# A nanobody against a DUF86 domain-containing protein

A largely helical surface poses a particular chemical problem: its nonpolar patches lie among charged and amide side chains, and a binder must cover the former while giving the latter partners as acceptable as water. Here a nanobody meets such a site on a DUF86 domain-containing protein. All structures and binding effects described are predicted by computation, not measured in a laboratory.

Target: MYLDDILEAITKIQGYTEGMNMQSFSASSLVIDAVIRNIEVIGEAAKNLPEEIKEHHPEVPWSQIIGTRNKVVHQYFGVDLDIIWHTLQEELPIFYGQVKQIRSKFTG

Starting nanobody: QVQLVETGGGLVQPGGSLKLSCAASGSDFRYYAMGWYRQAPGKQRELVATMLNGVGYNSEDSVKGRFTISRDNAKNTVYLQMNSLKPEDTAVYYCNADSMRGGEYDYWGQGTQVTVSS

A model of the two together, with the target as the first chain:
Amino acid sequence: MYLDDILEAITKIQGYTEGMNMQSFSASSLVIDAVIRNIEVIGEAAKNLPEEIKEHHPEVPWSQIIGTRNKVVHQYFGVDLDIIWHTLQEELPIFYGQVKQIRSKFTG
Amino acid sequence: QVQLVETGGGLVQPGGSLKLSCAASGSDFRYYAMGWYRQAPGKQRELVATMLNGVGYNSEDSVKGRFTISRDNAKNTVYLQMNSLKPEDTAVYYCNADSMRGGEYDYWGQGTQVTVSS
Repeated sequence: MYLDDILEAITKIQGYTEGMNMQSFSASSLVIDAVIRNIEVIGEAAKNLPEEIKEHHPEVPWSQIIGTRNKVVHQYFGVDLDIIWHTLQEELPIFYGQVKQIRSKFTG
Repeated sequence: QVQLVETGGGLVQPGGSLKLSCAASGSDFRYYAMGWYRQAPGKQRELVATMLNGVGYNSEDSVKGRFTISRDNAKNTVYLQMNSLKPEDTAVYYCNADSMRGGEYDYWGQGTQVTVSS
């Protein structure tokens, strides 16, 4: 289920950045690469979600989420790590909550 | 291993307020995706709020701005402030901690009863 792929990727990102700040994040190319890979997973899974789900949740910035994957992949060299870090700290947790709520409506 | 203990439930009149607490022990809760869920008799458990990395999200479907999740890092405790309570909010409220390390290891508290009687 693509919603589960999104949630797993978000939790992986949070686990990889556990205990870090901007300085330690920017100094770890391994963590940066792992984060970027999971941003790619999020974007791909969001792209593959049924349109009905996305249409029923217009509060979620689906186009921005999908587009962030493309920007990060294309612009990794020279990318502003401050912007990535801000996204992880401020925006990703809100998205997690939004996806968690959507997922709960499909409880197995 | 994480242990979660909910407190603060009770009987309250419609329009009243309660603040639930979820005290975590055994690990630093900041490394978990924290959540509040509720289950009314005969109904499925539903999400009320989440907190990840200190940032809260409140479900708009069930609580519409009446409930607020927060945390106190020093006490390793997550809270749910519940305002303008309605009889429909009557349920057992559960705290949940989901591991950020990609596992399916969920930790659940025992729950605390909230009863809104008119």

Numbering runs sequentially along each chain, not by an antibody scheme. Each variant changes the incumbent, the best binder so far, and is compared with it.

## 1. V55G

In the binder's CDR2, V55 rests against target P93 and I94. V55G is predicted to bind more loosely. Glycine keeps no persistent contact, and the binder shifts, trading several contacts for others. Valine's nonpolar bulk probably helps seat the loop.

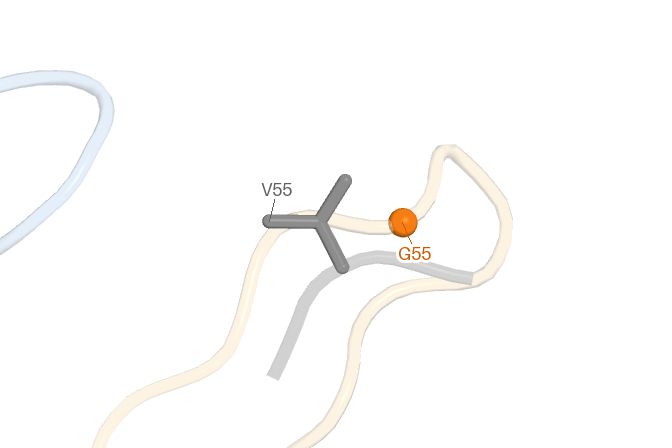
V55G, with the old binder overlaid on the new pose and no target residue near enough to draw; close-ups show old side chains gray, new ones orange and target residues blue. Each close-up shows one of several predicted models, with close polar atoms joined by dashes; some don't hold up in repeat predictions, and the text doesn't count them.

## 2. Y57R

Y57, also in CDR2, covers target G97 and Q98 and hydrogen-bonds to Q101. The Y57R interface is modelled as binding far worse. No reliable arrangement emerges. Glycine leaves a flat spot on a helix, which plausibly suits a ring better than a flexible, charged chain.

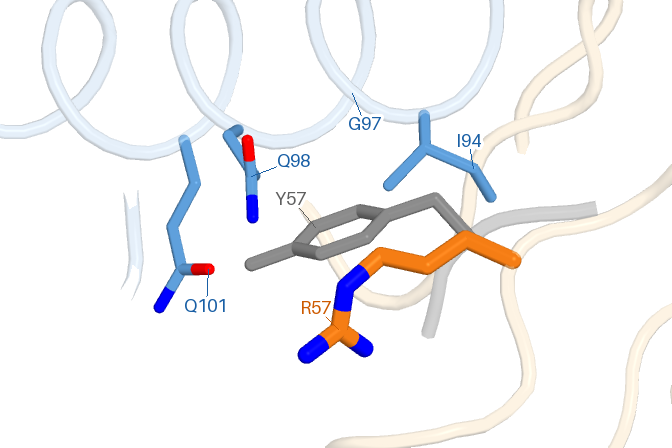
Y57R overlaid on the earlier pose, with target I94, G97, Q98 and Q101.

## 3. L52E

CDR2's L52 nestles among target Q14, P93 and Y96. L52E seems to hurt predicted binding severely. The variant's placement is uncertain, but a carboxylate here would likely shed water without finding a countercharge.

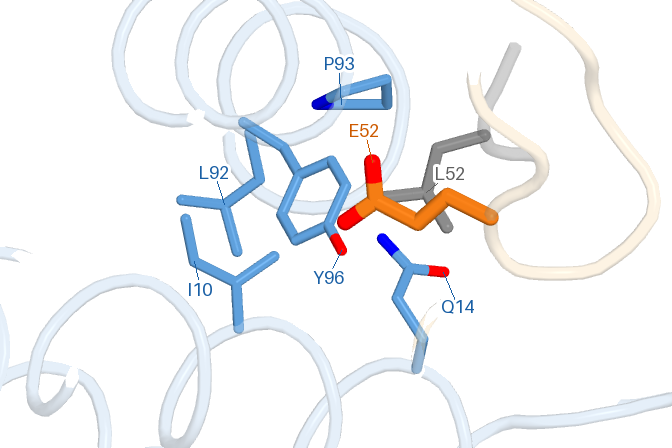
L52E beside target I10, Q14, L92, P93 and Y96.

## 4. D98L

In CDR3, D98 forms a salt bridge with target K100. D98L produces far looser computed binding. No dependable complex forms in the prediction. Leucine cannot pair with the lysine, which may leave a positive charge poorly satisfied within the interface.

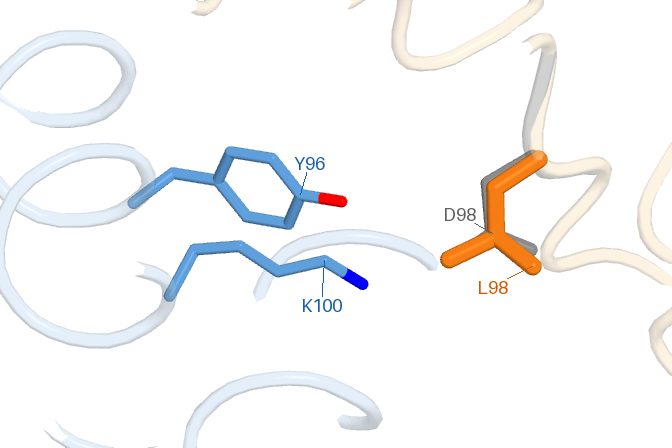
D98L overlaid on the earlier pose, with target Y96 and K100.

## 5. Y57P

Proline replaces the binder tyrosine that spans target G97, Q98 and Q101. The Y57P interface is expected to bind far worse, and its geometry is unresolved. Proline offers neither aromatic face nor hydroxyl, and may also distort the backbone.

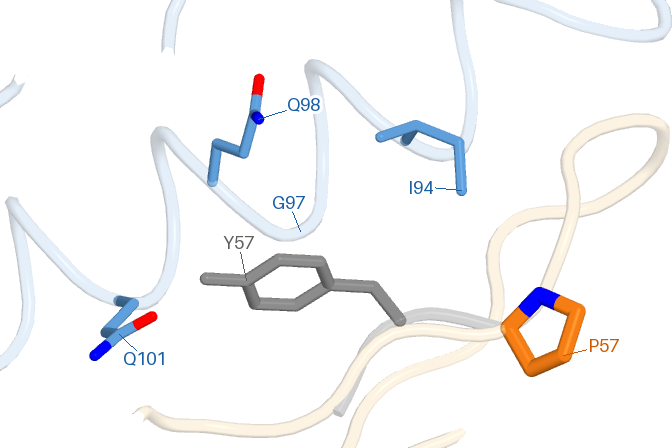
Y57P overlaid on the earlier pose, with target I94, G97, Q98 and Q101.

## 6. Y57I

Isoleucine takes the same tyrosine's place over target G97 and Q98. Y57I appears very damaging to predicted binding, again leaving no trustworthy placement. Hydrophobicity alone seems insufficient: the flat ring, its hydrogen bond to target Q101, or both probably matter.

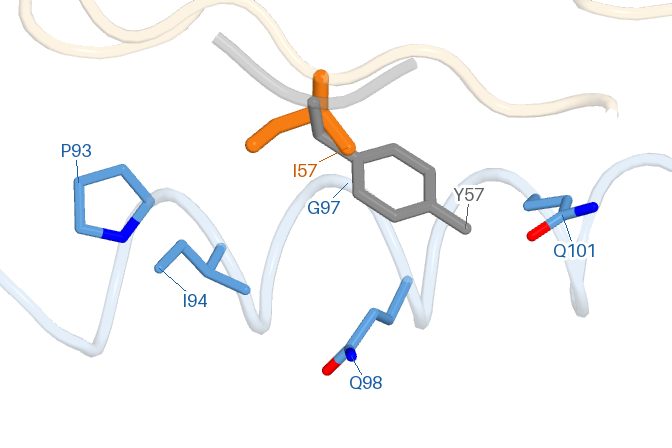
Y57I beside target P93, I94, G97, Q98 and Q101.

## 7. S59G

S59, in CDR2, hydrogen-bonds to target Q101. S59G produces far tighter predicted binding and becomes the incumbent. G59 holds Q101 through its backbone. Elsewhere, binder Y31 reaches target G15, while binder N96 and D106 engage target K100 by a hydrogen bond and a salt bridge, respectively. Removing the side chain may let the whole binder settle more snugly.

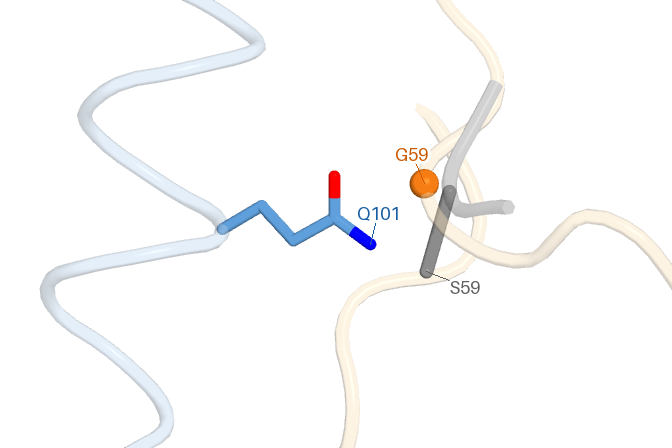
S59G beside target Q101.

## 8. Y57R

With G59 in place, binder Y57 touches target I94 as well as G97, Q98 and Q101. In this background, the Y57R interface is computed to bind far worse. It finds no credible seat, suggesting that the improvement nearby does not relieve the need for tyrosine.

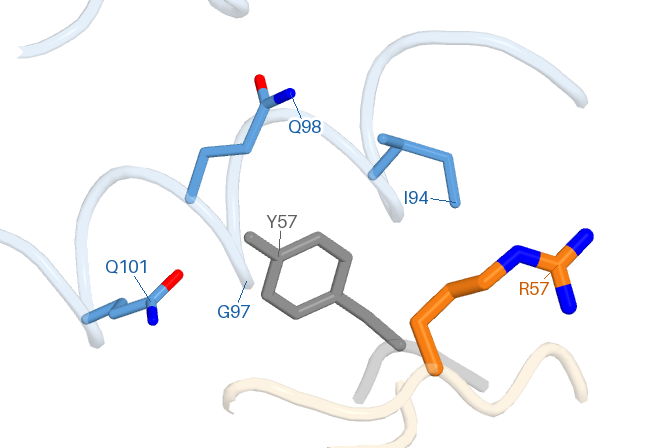
Y57R overlaid on the incumbent's pose, with target I94, G97, Q98 and Q101.

## 9. G59R

The binder's G59 hydrogen-bonds through its backbone to target Q101. G59R seems to hurt modelled binding greatly. Arginine leans against Q101 without that bond. Some contacts appear elsewhere, but binder Y31, T50 and N53 lose theirs with target G15, K100 and Q89, respectively. Since glycine also outperforms serine, this position probably favors minimal bulk.

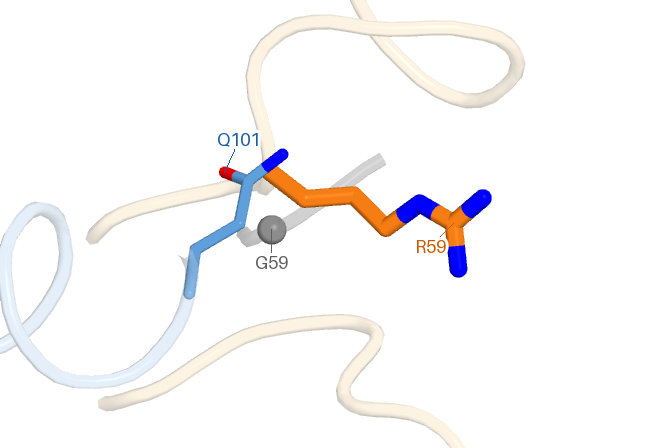
G59R beside target Q101.

## 10. M100K

CDR3's M100 lies against target T11 and Q14. M100K produces looser predicted binding. Lysine only grazes target T11 and K12, and binder D106 loses a salt bridge to target R103. Methionine's nonpolar surface probably serves this patch better, and target K12 may repel the added charge.

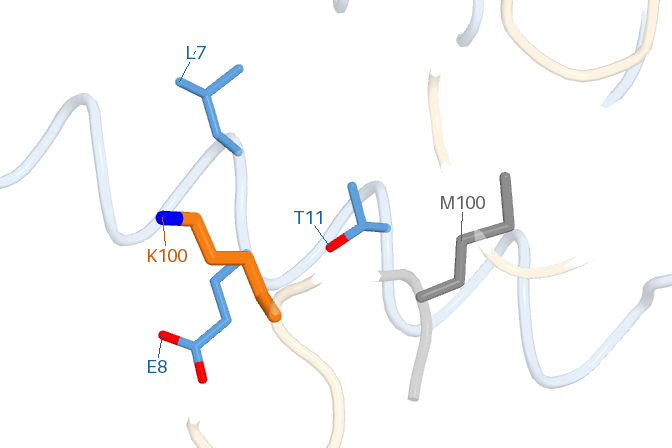
M100K, with the old binder overlaid on the new pose, beside target L7, E8 and T11.

## 11. S99D

S99, in CDR3, just brushes target T11. The S99D interface is expected to bind about as well, and the incumbent stays. Aspartate has no lasting partner. Binder Q44 gains a hydrogen bond to the backbone of target K105, while binder Y31 leaves target G15. Position 99 appears peripheral.

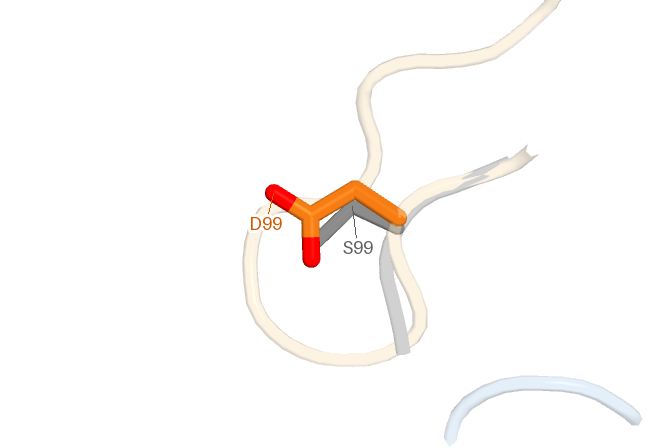
S99D, with no target residue near enough to draw.

## 12. R30N

In CDR1, R30 makes only glancing contact with target E18. R30N seems not to matter for predicted binding and is not retained. Asparagine's contact is equally faint. Opposite charges that scarcely meet probably contribute little.

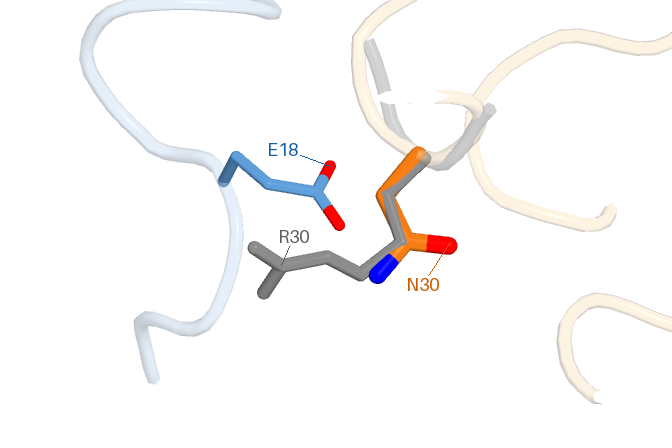
R30N beside target E18.

## 13. M100S

Serine replaces the binder methionine lying on target T11 and Q14. M100S produces looser modelled binding. Serine still touches both, but the bridge from binder D106 to target R103 disappears, as it does with lysine. Methionine may supply nonpolar coverage and position CDR3 in a way neither polar replacement can.

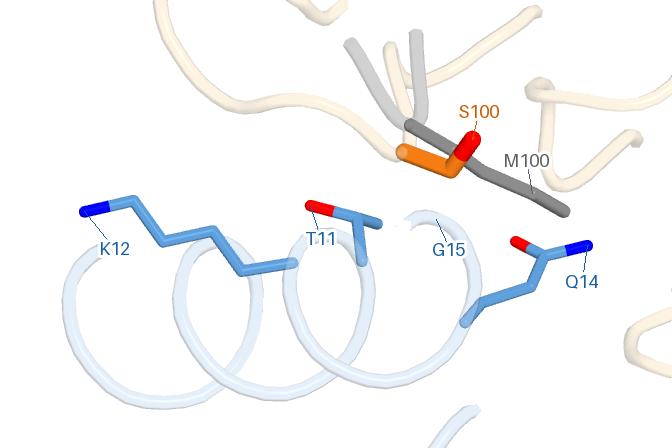
M100S beside target T11, K12, Q14 and G15.

## 14. L52I

Binder L52, set among target Q14, P93 and Y96, becomes its isomer. The L52I interface is predicted to bind much as before, so leucine remains. Isoleucine keeps all three contacts, suggesting that nonpolar volume counts more than exact branching.

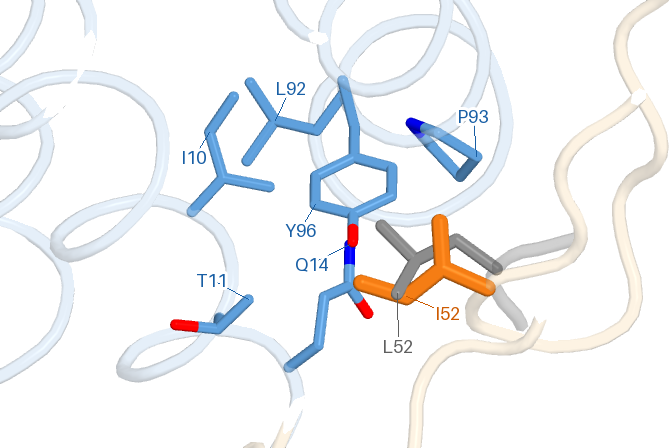
L52I beside target I10, T11, Q14, L92, P93 and Y96.

## 15. Y105Q

In the incumbent's CDR3, Y105 sits against target E8 and T11 and hydrogen-bonds to T11. Y105Q appears to hurt computed binding. Glutamine makes no sustained contact, and neighboring binder D106 loses its salt bridges to target K100 and R103. The ring probably braces this end of the loop.

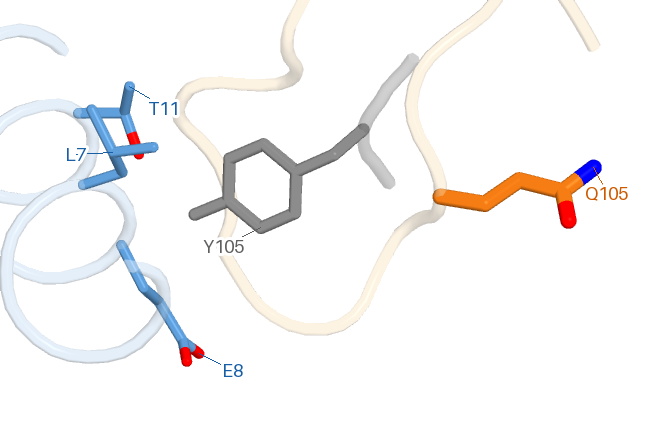
Y105Q beside target L7, E8 and T11.

## 16. L52A

Alanine shortens the binder leucine that meets target Q14, P93 and Y96. L52A produces far looser predicted binding, with no well-defined complex. A methyl group is presumably too small for the space that leucine or isoleucine fills.

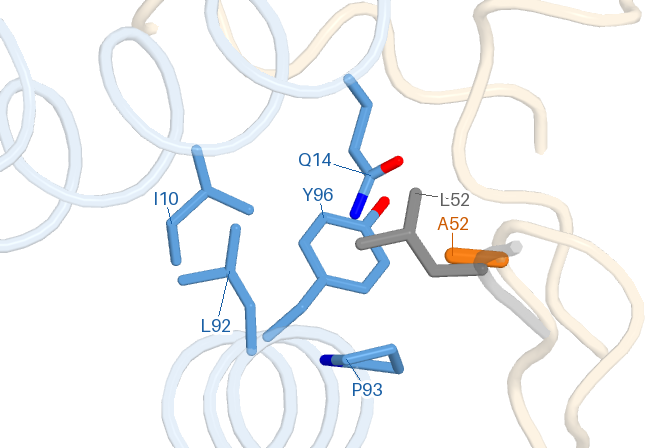
L52A overlaid on the earlier pose, with target I10, Q14, L92, P93 and Y96.

## 17. L52G

Glycine removes the binder side chain facing target Q14, P93 and Y96 altogether. The L52G interface is modelled as binding far worse, and cannot be placed reliably. As with alanine, lost nonpolar filling is the likely cause, perhaps compounded by a looser backbone.

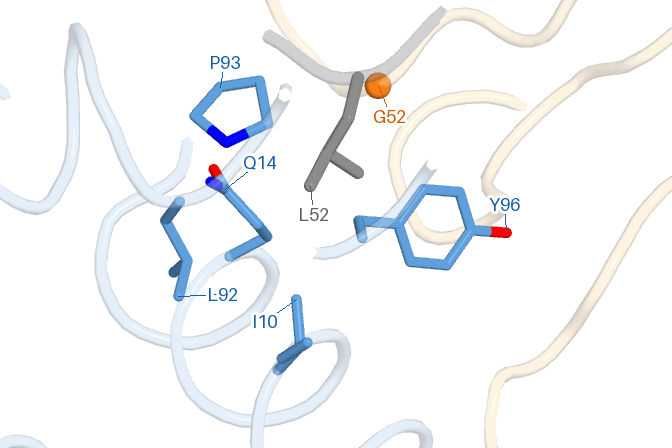
L52G overlaid on the earlier pose, with target I10, Q14, L92, P93 and Y96.

## 18. Y105F

Phenylalanine lacks the hydroxyl of binder Y105, which contacts target E8 and hydrogen-bonds to T11. Y105F seems to help predicted binding and becomes the incumbent. The ring now lies against target L7 and E8. Binder D98 gains close contact with target K100, while binder M100 leaves target T11. Taken with the glutamine result, this suggests that the ring is the useful part, and sits better without its hydroxyl.

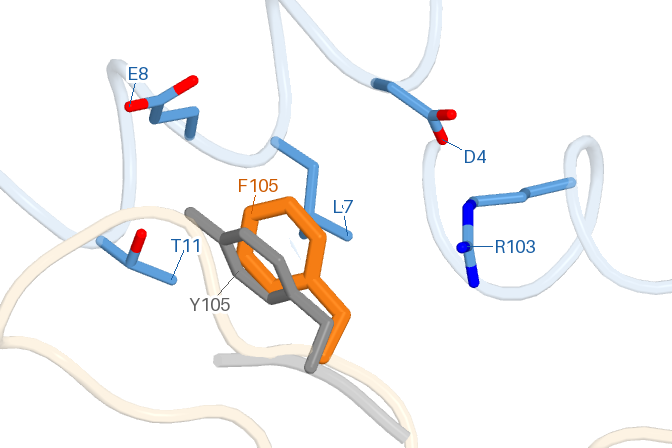
Y105F beside target D4, L7, E8, T11 and R103.

## The resulting design

The best design overall is S59G/Y105F. It is predicted to bind far better than the starting nanobody, and its modelled interface is well defined.

Final nanobody: QVQLVETGGGLVQPGGSLKLSCAASGSDFRYYAMGWYRQAPGKQRELVATMLNGVGYNGEDSVKGRFTISRDNAKNTVYLQMNSLKPEDTAVYYCNADSMRGGEFDYWGQGTQVTVSS

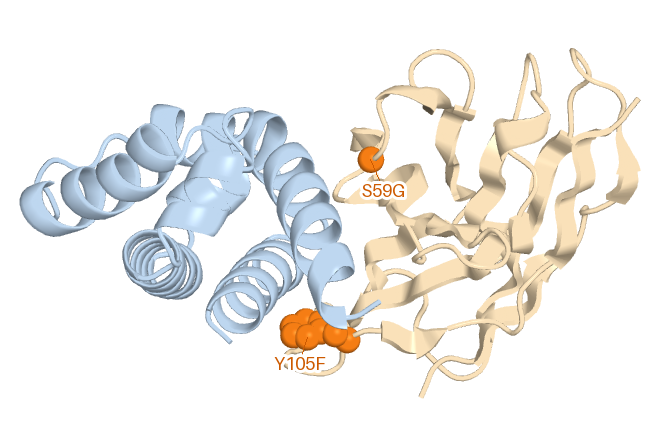
The final complex, target pale blue and binder pale orange, with the S59G/Y105F changes as orange spheres.

## What this target asks of a binder

The predictions favor a closely fitted CDR2 along the target helix running through P93 to Q101. Binder position 52 needs a sizable aliphatic side chain, leucine or isoleucine, against target Q14, P93 and Y96. Valine at 55 covers target P93, tyrosine at 57 lies across target G97 and bonds to Q101, and glycine at 59 lets the backbone engage that same glutamine.

In CDR3, they favor aspartate at 98 facing target K100, which binder N96 and D106 also engage, though those two are never varied. Methionine is preferred at 100, beside target Q14 and G15, and phenylalanine at 105, against target L7 and E8. Binder positions 30 and 99 tolerate the single change tried at each.

The predictions disfavor shrinking 52 or 55, charging 52, replacing the ring at 57 or 105 with a nonaromatic residue, adding bulk at 59, exchanging the acid at 98 for leucine, and making 100 polar.